Our target is ribosomal RNA large subunit methyltransferase H from Brevibacillus, and our starting design is a 65-residue minibinder. Every structure and outcome here comes from computation, with nothing measured at the bench.

Target sequence: MEMTVLTVGKMKDQSLRAGIEAYSNRLSVFCKMQIIEIPEEQLSDKMQAADIEKRRNDEGERILSHLTPEHYVMALSMKGRLWTPKRLSNEMERLSAKGQSQIAFVIAGALGLSEAVLDRSNEQLTISQKVFPHQLARLVLLERVYRAFQLSLGESI

Starting design: MSLEELFFEFIRYFIDYAEEQDDGSVEEVFKEFKILLKLFIKFVKKNGGGFDAEDFKAAFKESVQ

The binder rests on the target through two helices. From the first, Phe8 lies against target Ala22, Tyr23 and Arg26, while binder Ile11 and Ile15 cover target Leu139 and Val140. Binder Arg12, Asp16 and Glu19 form salt bridges with target Glu143, Arg147 and Arg144, respectively. From the second helix, Phe30 and Phe33 meet a hydrophobic patch around target Leu16.

Each variant makes replacements in the binder and is compared with the working design, the best so far.

## Variant 1

With F8Y and R12F, computed binding goes down. Binder Arg12 had a salt bridge to target Glu143 and a hydrogen bond to Gln150, and phenylalanine can make neither. The variant has no reliable placement, however, so we cannot separate this from the hydroxyl added at position 8.

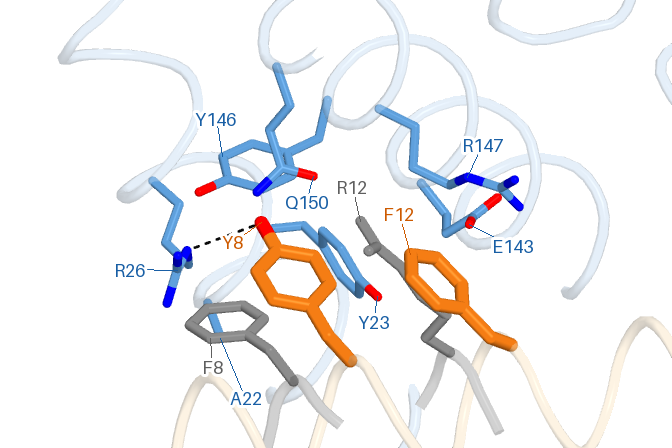
F8Y and R12F near target Tyr23, Arg26 and Glu143, with old side chains gray, new ones orange and target residues blue. The close-ups each come from a single predicted structure, whose polar contacts are dashed; the text goes by what most predictions agree on, which may be fewer bonds.

## Variant 2

D16S leaves predicted binding about level. Serine gives up the salt bridge to target Arg147 and finds no lasting partner, suggesting that this charge pair contributes little. We keep the working design.

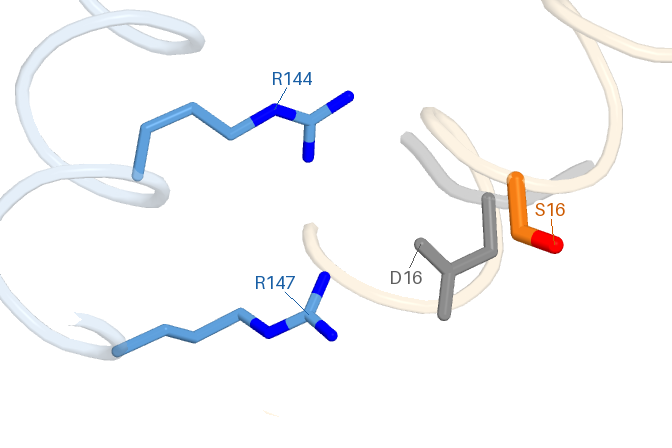
D16S beside target Arg144 and Arg147.

## Variant 3

I15Y, E19A and F30M together score below the working design, and the binding position becomes uncertain. Alanine cannot reproduce binder Glu19's bonds to target Ser128 and Arg144, but two hydrophobic contact residues change as well, so the cause stays open.

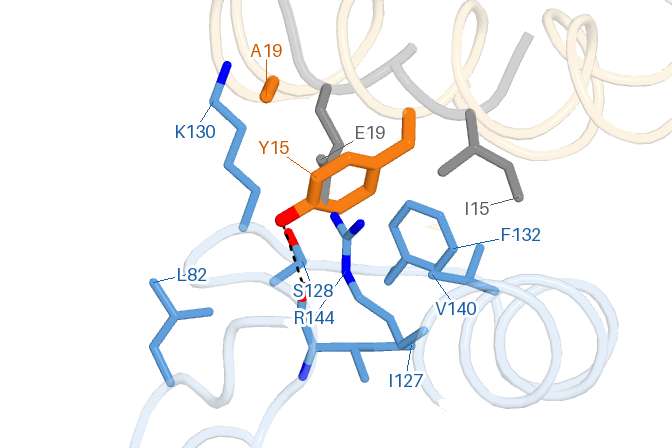
I15Y and E19A among target Ser128, Phe132, Val140 and Arg144.

## Variant 4

For F8W, R12K and I15W, the predicted effect is strongly negative. No dependable arrangement emerges. Lysine keeps the charge at position 12, while the tryptophans may be too bulky against the target helices bearing Tyr23 and Val140.

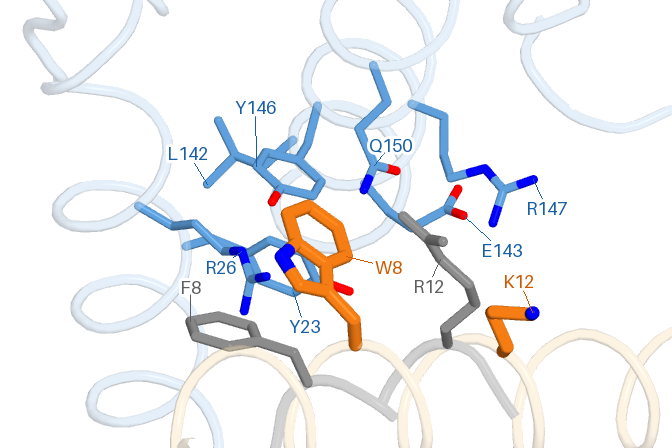
F8W and R12K near target Tyr23, Arg26, Glu143 and Arg147.

## Variant 5

F8A with E19G weakens the modelled interaction, leaving its geometry unresolved. Alanine removes the ring that covered target Tyr23, and glycine both removes the partner of target Arg144 and tends to loosen a helix. Either could matter.

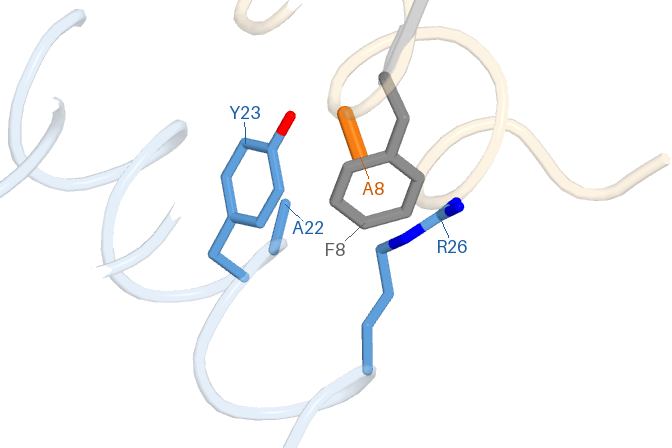
F8A facing target Ala22, Tyr23 and Arg26.

## Variant 6

E19H and K34I are predicted to impair binding. Binder Lys34 had touched target Leu16, a plausible neighbor for isoleucine, whereas histidine lacks the negative charge that suited target Arg144. That makes position 19 a suspect, though there is no trustworthy pose to inspect.

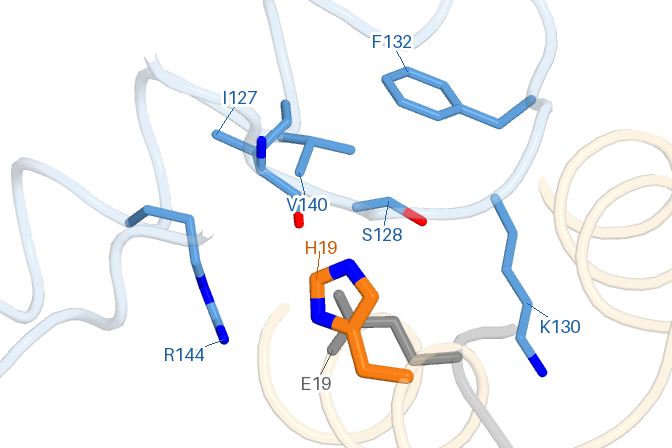
E19H near target Ser128, Lys130, Phe132 and Arg144.

## Variant 7

Combining I15P, F30L and L37F lowers computed binding, and the binder cannot be placed with confidence. Proline may disrupt the first helix where it meets target Val140. The smaller residue facing target Leu16 and the larger one facing Ser15 could also contribute.

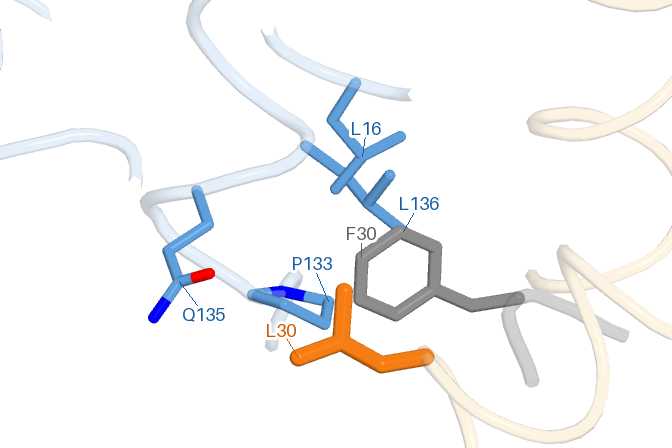
F30L beside target Leu16, Pro133, Gln135 and Leu136.

## Variant 8

F14V and Q21T make little predicted difference and are not retained. Valine loses touch with target Leu136. Threonine preserves the hydrogen bond to target Lys130, which makes sense for a bond made through the backbone.

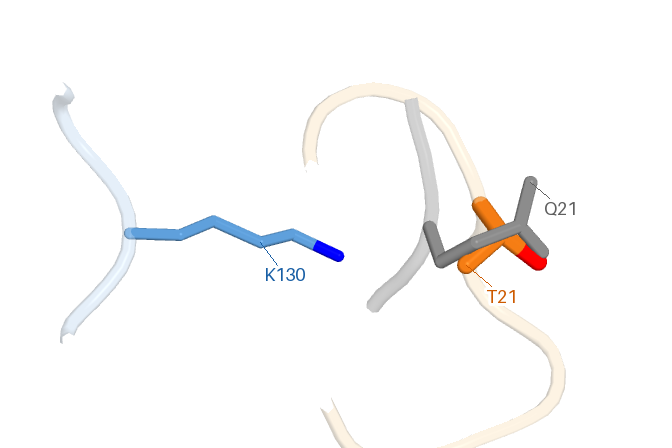
Q21T next to target Lys130.

## Variant 9

With F8L and K34H, the modelled interaction gets stronger. Leucine keeps the contacts with target Ala22, Tyr23 and Arg26 and adds a backbone hydrogen bond to Tyr23. Histidine trades contact with target Leu16 for a hydrogen bond to Asp13, and binder Glu5 gains a salt bridge to target Arg26. A more compact residue at position 8 may let the helix settle better, though neither replacement is tested alone. Both enter the working design.

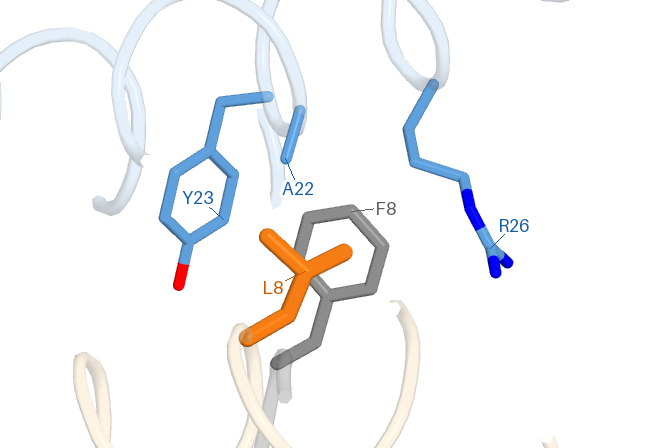
F8L against target Ala22, Tyr23 and Arg26.

## Variant 10

V29L and F30Y score about the same as the working design, which stays. Leucine extends to target Lys130. Tyrosine hydrogen-bonds to target Asp13 but leaves Pro133 and Leu136, so gains and losses may cancel.

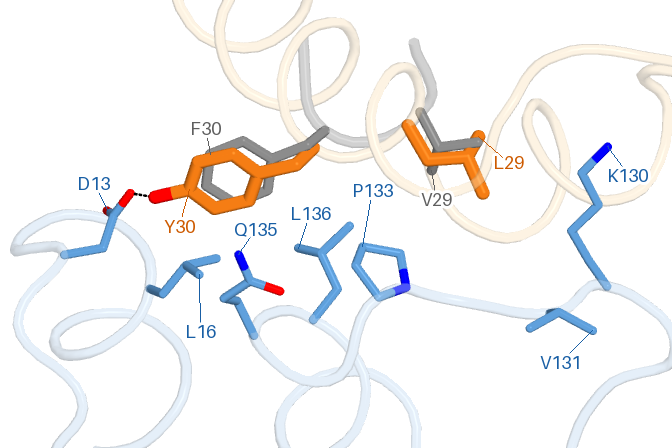
V29L and F30Y near target Asp13, Leu16, Lys130 and Pro133.

## Variant 11

The predicted effect of I11N is negative. Isoleucine touched both Tyr23 and Leu139 on the target, and asparagine keeps only Tyr23. As a lone replacement, this is good evidence that a polar amide is a poor match for that hydrophobic surface.

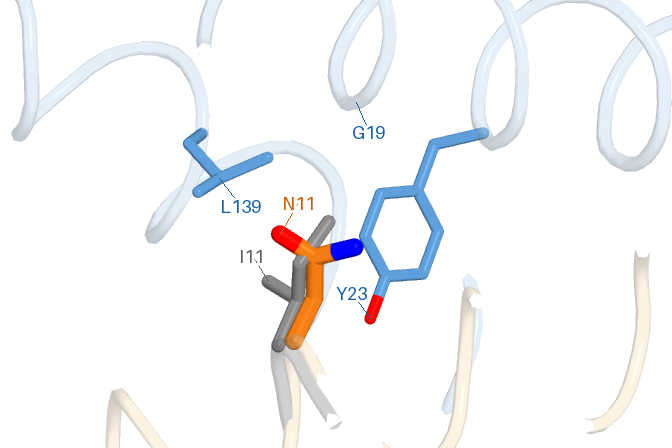
I11N by target Gly19, Tyr23 and Leu139.

## Variant 12

S2H, F14Y and F33Y send computed binding sharply down, with no convincing docked position. Binder Ser2 and Phe14 only grazed the target, but Phe33 sat among target Leu16, Leu136 and Leu139. Burying a hydroxyl there could be costly, although the replacements cannot be judged separately.

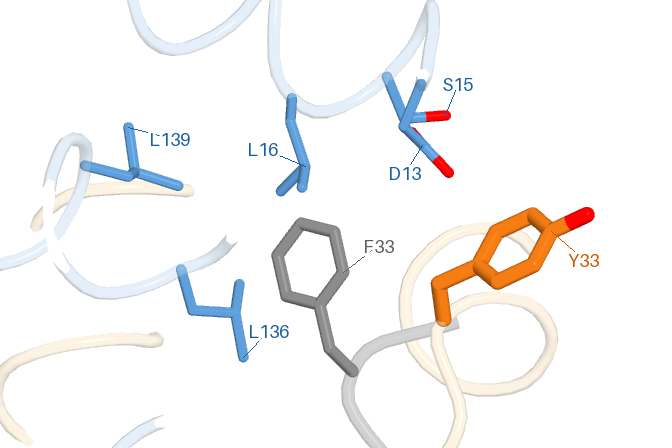
F33Y near target Leu16, Leu136 and Leu139, with the variant laid onto the earlier design's pose.

## Variant 13

E20S, V26Q and V29M are predicted to improve binding, and all are carried forward. Position 20 has no persistent target contact before or after. Glutamine adds target Phe132 to an existing contact with Pro133, and methionine touches both, as valine did. Longer, flexible side chains may follow this target loop more closely, but the contacts cannot apportion the gain. It comes despite binder Asp16 losing its salt bridge.

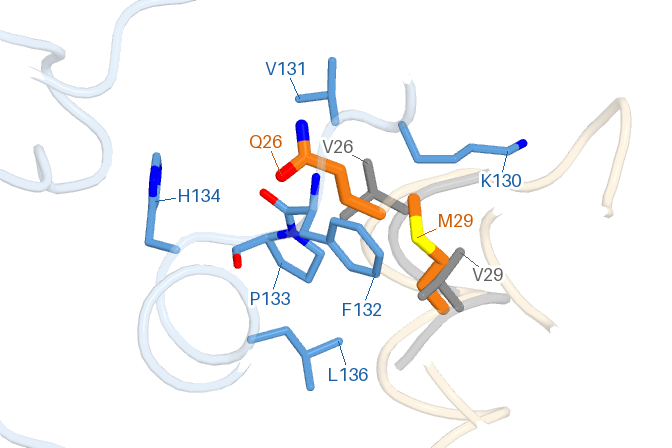
V26Q and V29M along target Lys130, Phe132 and Pro133.

## Variant 14

F7M with F33I makes the modelled interaction much weaker. Methionine leaves target Ala18 and Gly19 and only brushes Ala22, while isoleucine loses Leu16 and Leu136. Broad phenylalanine rings apparently fill space that these side chains cannot, though we do not know which loss matters more.

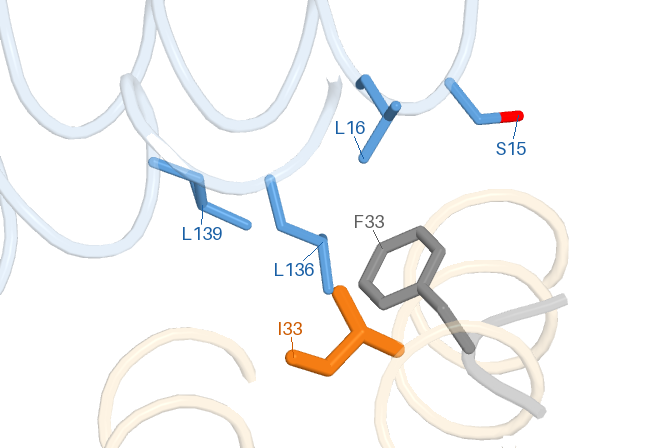
F33I facing target Ser15, Leu16, Leu136 and Leu139.

## Variant 15

L8W and M29L score far below the working design. Tryptophan holds on to target Tyr23 but loses Ala22 and Arg26, and leucine exchanges target Phe132 for Lys130. Leu29 was tolerated in variant 10, while Trp8 also appeared in variant 4, so bulk at position 8 is the likelier problem.

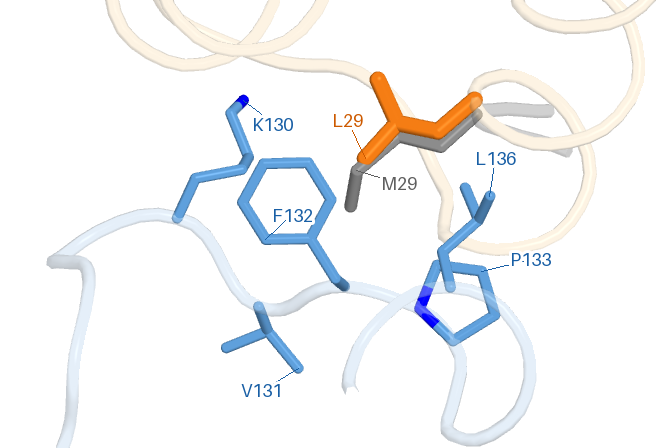
M29L near target Lys130, Phe132 and Pro133.

## Variant 16

Computed binding falls steeply with A18D and E19S. Both positions lose target Phe132, and Glu19's bonds to target Ser128 and Arg144 disappear. Binder Asp16 picks up Arg144, evidently without compensating. Every variant replacing Glu19 has scored lower, although always with other replacements present.

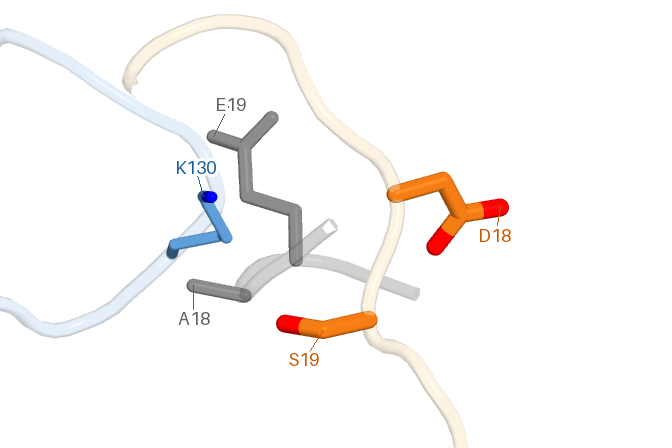
A18D and E19S near target Lys130, with the old binder laid onto the new pose.

## Variant 17

L37V has a positive predicted effect and joins the working design. Leucine only skimmed target Ser15, whereas valine rests against it. Binder Asp16 regains target Arg147, and binder Glu4 swaps a salt bridge with target Arg26 for a hydrogen bond to Asn25. The shorter side chain perhaps allows a slightly better seating of the whole binder.

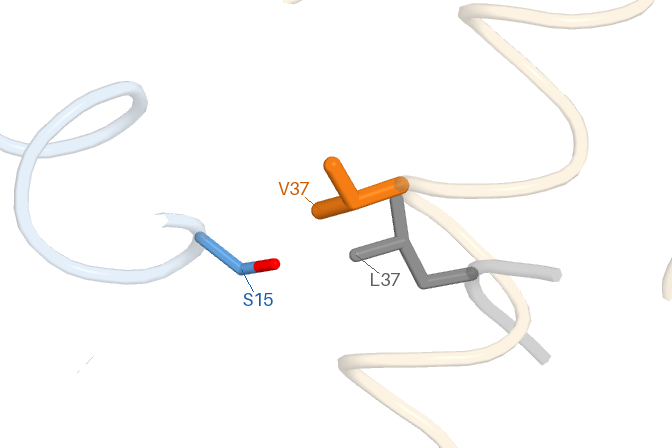
L37V next to target Ser15.

## Variant 18

E5D and A18V leave computed binding essentially unchanged. Aspartate maintains the salt bridge to target Arg26, and valine still touches target Phe132. The chemistry is conserved at both positions, and neither replacement is kept.

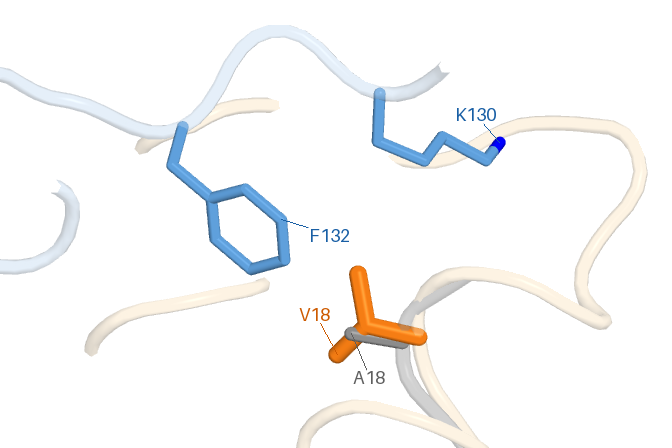
A18V near target Lys130 and Phe132.

## Variant 19

Q26E is about neutral in the prediction and is not adopted. Glutamate keeps target Pro133 but loses Phe132, while binder Met29 gains target Leu136. This position seems to tolerate a negative charge without profiting from it.

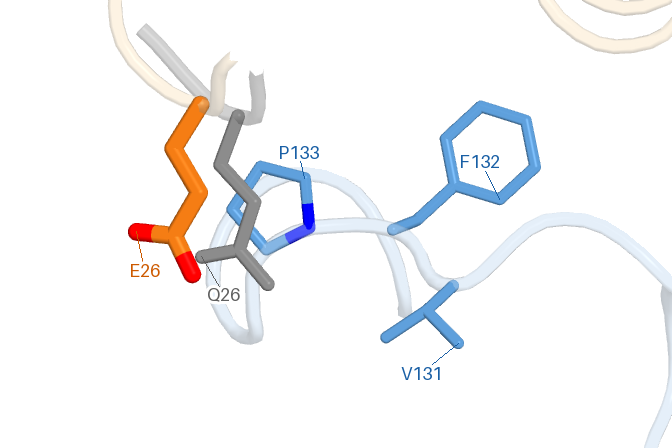
Q26E beside target Val131, Phe132 and Pro133.

## What the predictions favor

The best design overall is variant 17, carrying F8L, E20S, V26Q, V29M, K34H and L37V. Its predicted binding is far stronger than the starting design's, and its interface is modelled with confidence.

Final design: MSLEELFLEFIRYFIDYAESQDDGSQEEMFKEFHILVKLFIKFVKKNGGGFDAEDFKAAFKESVQ

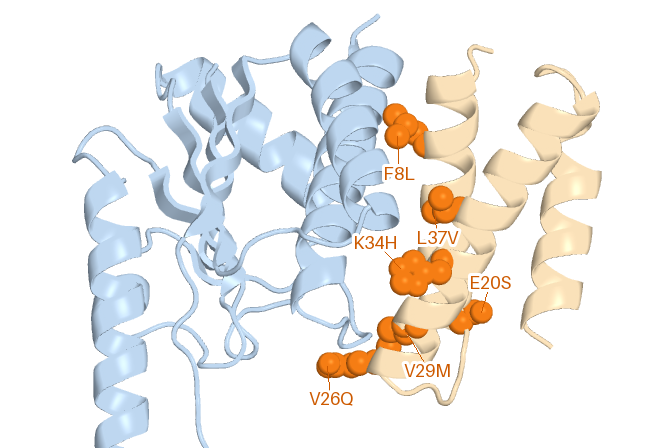
The final complex, with the target pale blue, the binder pale orange and side chains that differ from the start as orange spheres.

The predictions favor a hydrophobic center with carefully matched sizes. On the binder, that means leucine at position 8 against target Tyr23, isoleucines at 11 and 15 over target Leu139 and Val140, and phenylalanines at 7 and 33, facing target Gly19 and the Leu16 patch, respectively. Compact valine at 37 suits target Ser15.

Around that center, they favor keeping binder Glu19 for target Ser128 and Arg144, and Arg12 for target Glu143. Binder His34 by target Asp13, and Gln26 and Met29 along the target's Phe132 loop, belong to successful combinations. Binder positions 16 and 21 look more forgiving.

The clearest thing to avoid is a polar residue like asparagine at position 11. On the less direct evidence of combined replacements, the predictions also disfavor tryptophan at 8, large aromatics or proline at 15, tyrosine or isoleucine at 33, and removing the acid at 19.